Binder design against a putative pterin-4-alpha-carbinolamine dehydratase

The target is a putative pterin-4-alpha-carbinolamine dehydratase from bacteria.

Target sequence: MSKLSESEVAELLTALTDWELDPESGAIVRHLEFPTFADAIQFVNRVAQDADDHDHHPDIDIRYRRLKVALISHDVGGLTKRDSRMARLIDEQVRRSGM

Starting minibinder, the first template: GYTLKVQLIPFRDKNGRSRVLIKLRLRDKKGRTRSANPQASRDPKDEDKEDDDKLIIVLIRIPLDGKSFLFRTTLTGRFRLKEVELVEERPQ

Co-folded model of the target and the binder:
């Protein structure tokens, strides 16, 4: 799986409208906030299943009801199509959460 | 009651030209959001000019809450945000 070019990253971020770029790490990031802590954990569990099914795992920071979800392909030190695929699955889980 | 978040992502396209992806995210009081992700470039003829001599202006319309918001985003030639202004708000 090859590292995406600058222009490919721009195209990816154009399509992933709710994701931003972390310029220091090169990861794509989505910030989320849920009505309750339990809702946030339920969401994390659904993302964990998708991540295991696709063998590609985000970094997840949980602060009470707030999540920071980050995707990067550490083996290539940048973004790949695996990151964009997982981001789309995470977006679907957000929609299923009623957000 | 609305907030707007702006992120600028400069990049080089496949032809080596300098471009910027402008990520705009509008949020209402209830937490509903809409995004726009326009791109802009600097004319190659202008690459040697001072940063403020040639501004890049991007107009972007974002619908939210049954309204239409028109933003004017002004960047410097090195793709730094100079100003973002709500210039029109009307019923959708």
């Amino acid at each position: 799986m090859s590292k995406l070019s600058e222009s490919e990253v721009a195209e990816l971020l154009t399509a992933l409208t709710d994701w931003e770029l972390d310029p220091e790490s090169g990861a794509i990031v989505r910030h989320l906030e849920f009505p309750t802590f339990a809702d946030a954990i339920q969401f994390v569990n659904r993302v964990a299943q998708d991540a295991d099914d696709h063998d590609h795992h985000p970094d997840i920071d949980i602060r009470y009801r707030r999540l920071k979800v980050a995707l990067i392909s550490h083996d290539v030190g940048g973004l790949t199509k695996r990151d964009s695929r997982m981001a789309r699955l995470i977006d679907e889980q957000v929609r299923r959460s009623g957000m | 009651g609305y907030t707007l978040k702006v992120q600028l992502i400069p990049f080089r396209d496949k032809n080596g030209r300098s471009r910027v992806l402008i990520k705009l995210r509008l949020r209402d009081k209830k937490g509903r959001t809409r995004s726009a992700n326009p791109q802009a470039s600097r004319d190659p003829k202008d690459e040697d000019k001072e940063d403020d001599d040639k501004l890049i202006i991007v107009l972007i319309r974002i619908p939210l809450d049954g309204k239409s918001f028109l933003f004017r985003t002004t960047l410097t030639g090195r793709f730094r945000l100079k100003e973002v202004e709500l210039v029109e708000e009307r019923p959708q």

All structures and binding effects described here are computed predictions, and none is an experimental measurement.

Mutant 1. Editing the binder with Q7E, R25K and S35M renders it much less potent at binding the target, as modelled. In the template, Q7 on strand 1 hydrogen-bonds to the backbone of target L21, R25 on strand 2 forms a salt bridge with target D18, and S35 on strand 3 rests against target T17. The mutant has no reliable bound pose. Glutamate lacks the donor of glutamine's amide and brings negative charge near target E20, lysine has less reach than arginine, and methionine needs more room than serine. Any of these could contribute, and all are dropped.

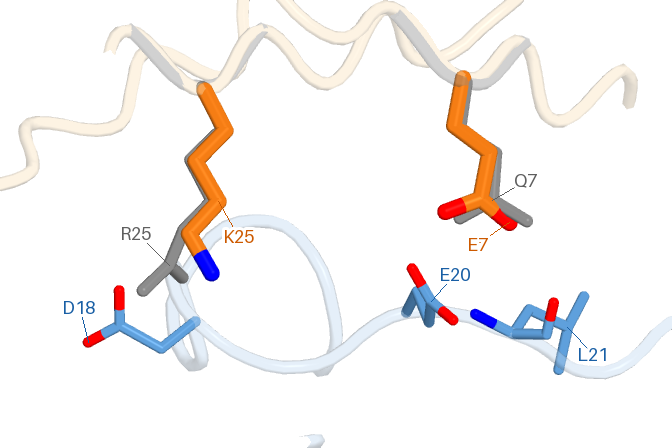
Q7E and R25K laid onto the template's pose near target D18, E20 and L21, with old side chains in gray, new ones in orange and target residues in blue. Throughout, dashed lines are the polar contacts of just the one model drawn; the discussion ignores those that don't recur across predictions.

Mutant 2. Here is the call for R32Y with A36G: predicted binding is sharply down. Both positions lie on binder strand 3, and neither has a steady target contact in the template, yet the mutant cannot be placed on the target with confidence. The contacts do not explain this. Glycine may loosen the strand, but that is only a guess. The template stands.

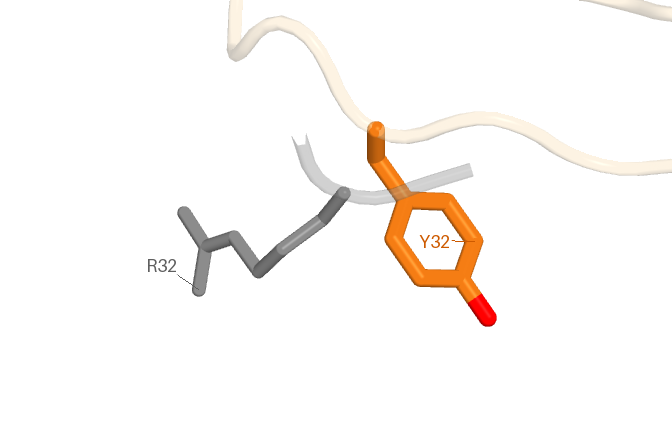
The binder's R32Y edit, with no target residue near enough to draw.

Mutant 3. For this binder, the set R12L, K14Q and N37Q is predicted to hinder binding. Position 12 keeps its hydrogen bond to target E6, which runs through the binder's backbone and so survives the swap. Loop position 14 grazes target S7 before and after. On strand 3, N37 lies against target T14, and the longer Q37 reaches T17 as well, so a wider contact comes with no overall gain. Removing two positive charges near an acidic stretch of the target may be the cost. The edits are not kept.

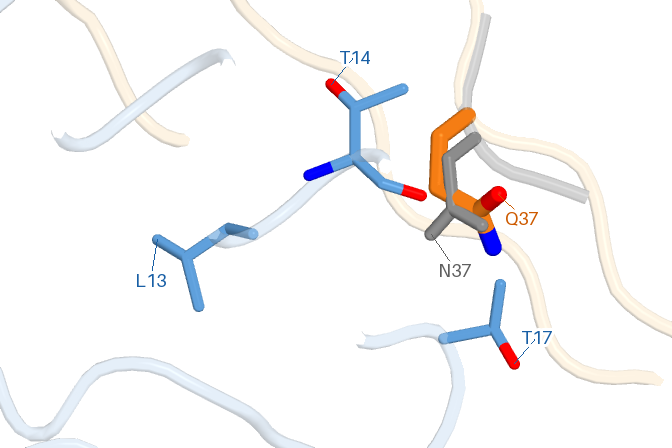
N37Q on the binder beside target L13, T14 and T17.

Mutant 4. Following T33S and P63D, the target is expected to be bound better than by the template. Position 33 on binder strand 3 and position 63 on strand 4 make no lasting target contact with either the old or the new side chains. The benefit is presumably indirect: replacing proline, for instance, restores a backbone NH and may let strand 4 settle differently. Both edits enter the template.

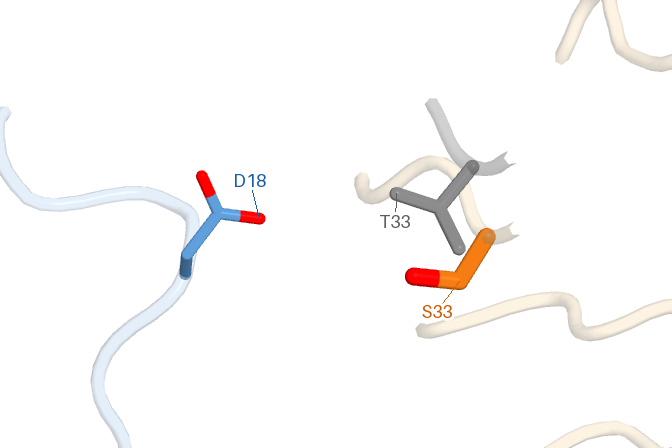
T33S on the binder, with target D18 nearby.

Mutant 5. The I9M and L21F variant is likely to bind the target far less avidly than the template. Binder I9 on strand 1 packs against target L21, while the binder's own L21 on strand 2 sits against A10 and L13 of the target helix. With the edits, no dependable pose emerges. Both replacements are hydrophobic, which suggests that shape matters here: methionine gives up isoleucine's branching, and a rigid phenyl ring may not fit leucine's space. Neither edit is retained.

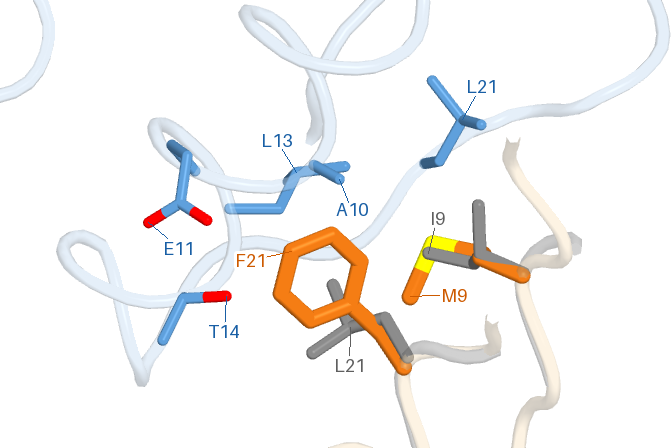
L21F and I9M laid onto the template's pose, with target A10, E11, L13, T14 and L21.

Mutant 6. Under S35R and Q39Y, the computed affinity of this binder moves steeply downward. In the current template, binder S35 touches target T17 and hydrogen-bonds to its backbone, and Q39, further along strand 3, hydrogen-bonds to target T14. The mutant's placement is too uncertain to assign contacts. A long arginine and a bulky tyrosine probably cannot reproduce the close polar geometry of serine and glutamine, though either alone might be the problem. The template is unchanged.

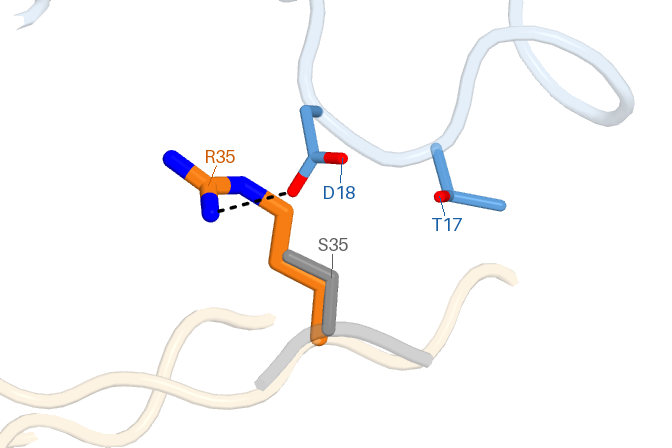
S35R on the binder next to target T17 and D18.

Mutant 7. The pair K14E and K23L renders the binder far less potent at binding the target, according to the prediction. Binder K14 only brushes target S7, but K23 on strand 2 hydrogen-bonds to the backbone of target L13 and W19. The mutant finds no convincing binding mode. Lysine's ammonium group suits exposed carbonyl oxygens where a helix ends in a loop, and leucine offers them no donor. That makes K23L the more natural suspect, although K14E also reverses a charge near the acidic helix. Both are discarded.

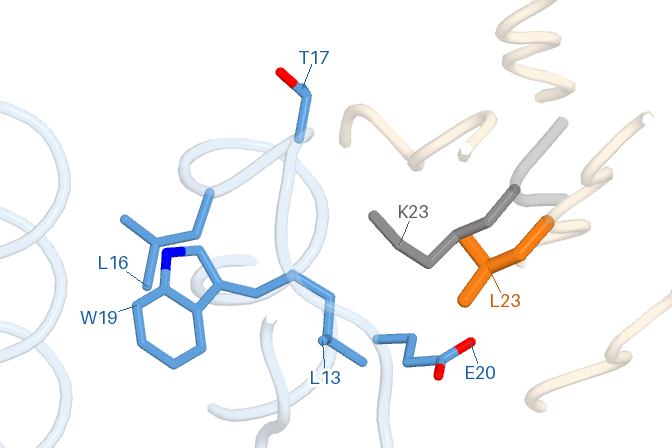
K23L on the binder among target L13, L16, T17, W19 and E20.

Mutant 8. Here is the call for Q7K, F11W and K14G: modelled binding is down by a wide margin. In the template, binder Q7 bonds to the backbone of target L21, F11 lies over target E6, S7 and A10, and K14 skims S7. No trustworthy complex is obtained for the mutant. Tryptophan may be too large for the shallow helix face that phenylalanine covers, lysine cannot copy an amide's pairing of donor and acceptor, and glycine could slacken the loop. None carries forward.

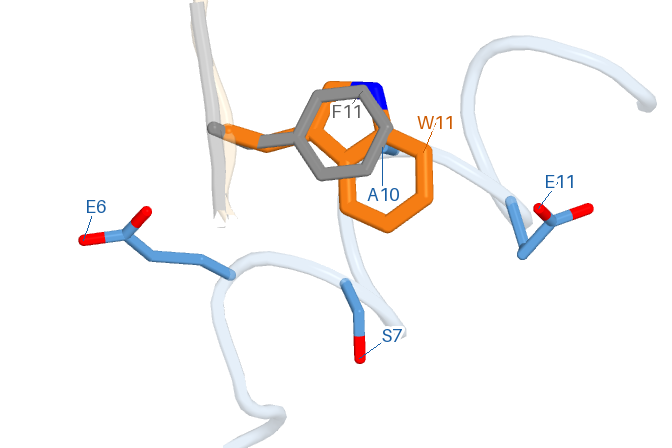
F11W laid onto the template's pose, facing target E6, S7, A10 and E11.

Mutant 9. For this binder, Q7M with L21F is expected to hinder binding severely. Methionine cannot make Q7's side-chain hydrogen bond to the backbone of target L21, and phenylalanine again replaces the binder leucine that meets target A10 and L13. The model gives no firm pose. L21F is shared with mutant 5, which fits the idea of a cramped site, but it has a second interface edit beside it both times. The template stays.

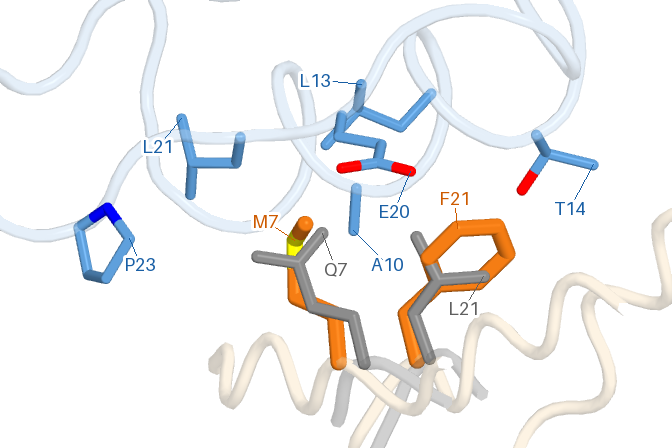
L21F and Q7M on the binder, with target A10, L13, T14, E20, L21 and P23.

Mutant 10. Following K30N and P38A, the target is predicted to be bound more tightly than by the template. Neither binder position 30, in a loop, nor 38, on strand 3, contacts the target steadily before or after. The differences appear elsewhere: binder K23 gains a hydrogen bond to the backbone of target T17 and N37 gains one to the backbone of T14, while S35 loses its bond to T17. Removing the proline next to N37 may let the strand seat better, though the two edits are not tested apart. This mutant becomes the template.

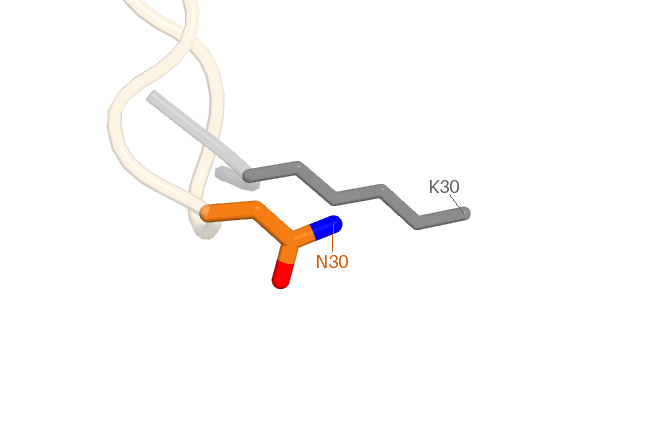
The binder's K30N edit, with no target residue within drawing range.

Mutant 11. The Q7A, D13E and L21Q variant is likely to bind the target much less avidly than the template. Binder Q7 now both packs against target L21 and bonds to its backbone, and alanine is too short to replace it. L21Q puts a polar amide where leucine meets the nonpolar target A10 and L13. Binder D13, at the end of strand 1, has only a glancing contact with target S7. The mutant has no credible docked arrangement, plausibly because of the edits at 7 and 21, and is set aside.

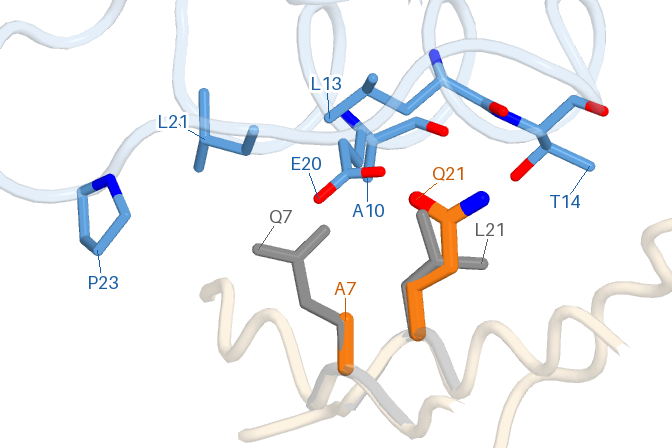
L21Q and Q7A laid onto the template's pose, near target A10, L13, T14, E20, L21 and P23.

Mutant 12. Under D13N, L21P and Q39Y, the predicted affinity of this binder moves far downward. D13N is a mild edit to a residue that hardly meets target S7. Proline at binder position 21, however, shortens the side chain facing target A10 and L13 and removes a backbone NH in mid-strand. Tyrosine again displaces the Q39 amide that bonds to target T14. The pose is left unresolved, so these remain possible causes, and the template is retained.

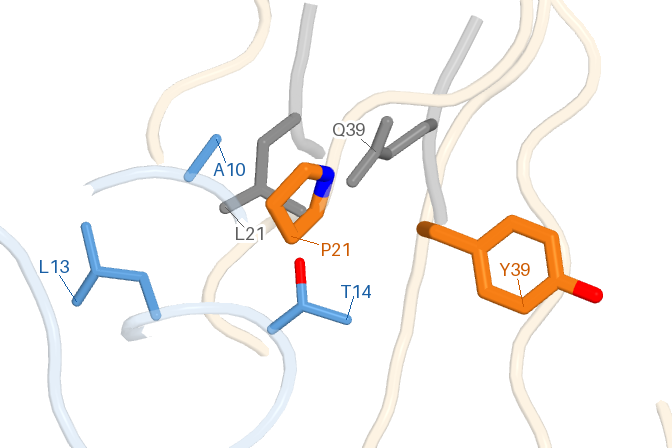
L21P and Q39Y laid onto the template's pose, opposite target A10, L13 and T14.

Mutant 13. The pair I57V and E89V renders the binder more potent at binding the target in the model. The sites lie on binder strands 4 and 6 and have no steady target contact in either form. The visible gain is that binder K5 now packs against target E20. Valine favors strands, and losing a glutamate may help against an acidic surface, but the contacts say little about the cause. Both edits join the template.

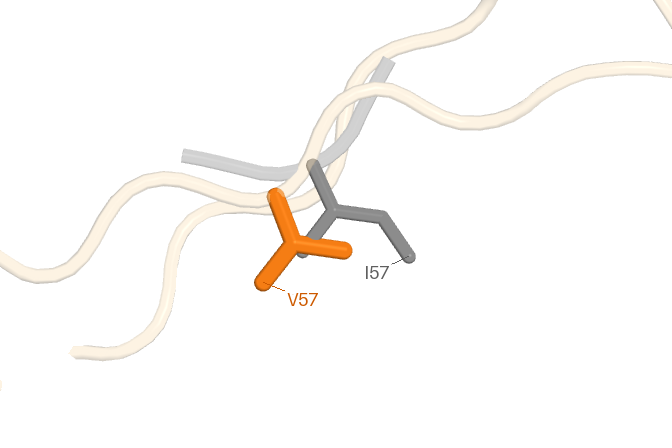
The binder's I57V edit, with no target residue close enough to show.

Mutant 14. Here is the call for R32Y, L55P and V58A: computed binding is about flat. Where binder R32 has no stable contact, Y32 packs against target E33 and M99, and the backbone of binder N30 gains a hydrogen bond to target R65. Positions 55 and 58 on strand 4 stay clear of the target. Proline and alanine are poorer strand formers than the residues they replace and may offset the added contacts. The template is kept as it is.

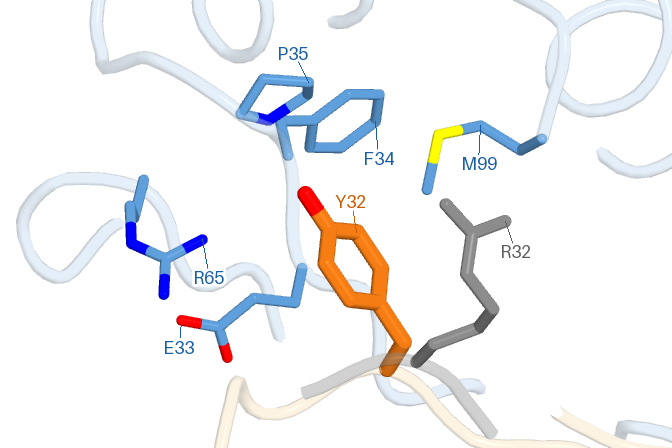
R32Y on the binder, with target E33, F34, P35, R65 and M99.

Mutant 15. For this binder, the set K14P, R27N and A36H is predicted to hinder binding greatly. P14 makes fuller contact with target S7 than lysine does, and position 36 just grazes target T17 as either alanine or histidine. The clear loss is on binder strand 2, where R27 forms a salt bridge with target E33 and N27 has no steady contact. That loss may contribute, as may a loop stiffened by proline or crowding by histidine. The edits are rejected.

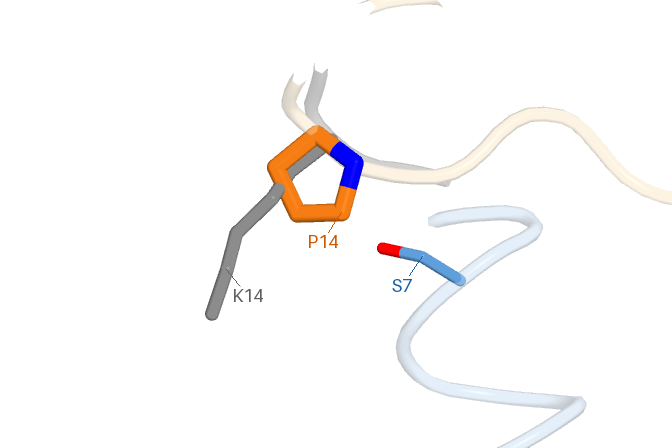
K14P on the binder beside target S7.

Mutant 16. Following D28N, R32Y and A36G, the target is expected to be bound better than by the template. Binder Y32 again lays its ring against target E33 and M99. Position 28 on strand 2 remains out of contact, and G36 skims target T17 as alanine does. Elsewhere, binder K23 packs against target E20, and binder R34 forms a salt bridge with target D18 while approaching the like-charged target R30. Binder K5 stops packing on E20, K23 loses a hydrogen bond to the backbone of target L16, and R27 loses its bridge to E33, so that bridge seems dispensable here. R32Y and A36G fare very poorly in mutant 2, so their effect appears to depend on D28N, the edits adopted since, or both. All three edits go into the template.

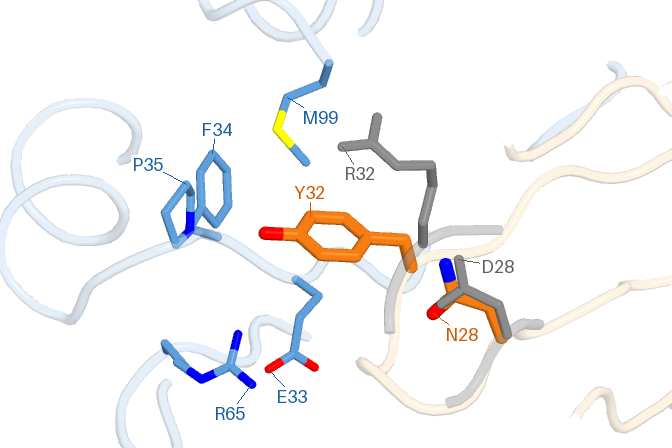
R32Y and D28N on the binder, with target E33, F34, P35, R65 and M99.

Mutant 17. The L21M and N37M variant is likely to bind the target far less avidly than the template. Binder L21 now fits against target A10, L13 and T14, and N37 both touches T14 and hydrogen-bonds to its backbone. The mutant yields no well-defined complex. Methionine cannot stand in for the amide donor at 37, and at 21 it trades a compact branched shape for a longer, flexible one. Neither edit is adopted.

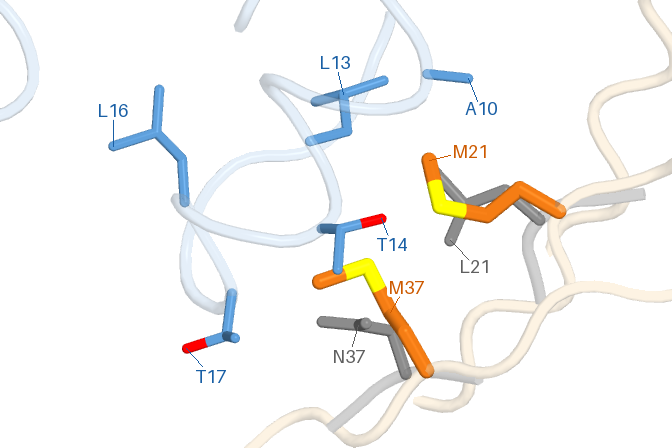
N37M and L21M on the binder, facing target A10, L13, T14, L16 and T17.

The best design is mutant 16, which carries D28N, K30N, R32Y, T33S, A36G, P38A, I57V, P63D and E89V. It is predicted to bind far better than the starting design, and its interface is modelled with confidence.

Final binder sequence: GYTLKVQLIPFRDKNGRSRVLIKLRLRNKNGYSRSGNAQASRDPKDEDKEDDDKLIVVLIRIDLDGKSFLFRTTLTGRFRLKEVELVEVRPQ

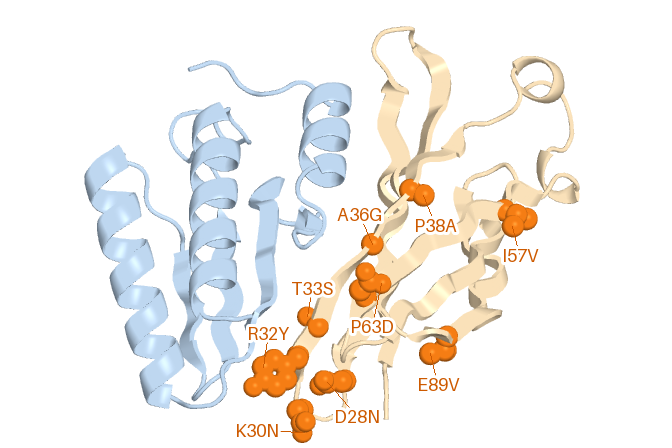
The whole final complex, with the target in pale blue, the binder in pale orange and side chains that differ from the start as orange spheres.

Against this target, the predictions favor a binder sheet with closely fitted hydrophobic residues: F11 over target E6, S7 and A10, L21 against target A10, L13 and T14, and I9 against target L21. Around them they favor hydrogen-bonding side chains of the right length. Binder Q7 meets the backbone of target L21, K23 the backbone of L13, T17 and W19, N37 the backbone of T14, and Q39 reaches E11 and T14. The backbones of binder R12 and the small S35 bond to target E6 and D18, respectively. Positive side chains suit the acidic patch, with binder K5 and R25 paired to target E20 and R34 to D18, although R34 and R27 also sit near target R30 and R66. An aromatic Y32 extends the interface to target E33 and M99 in the later templates.

The predictions disfavor removing the donors at binder positions 7, 23 and 37, adding bulk at 11, 35 or 39, and replacing L21 with an aromatic, polar, flexible or proline residue. These edits all come in combinations, so each warning is an inference. Every predicted gain instead leaves the original contact residues in place and edits positions with little or no previous contact, twice including the removal of a strand proline.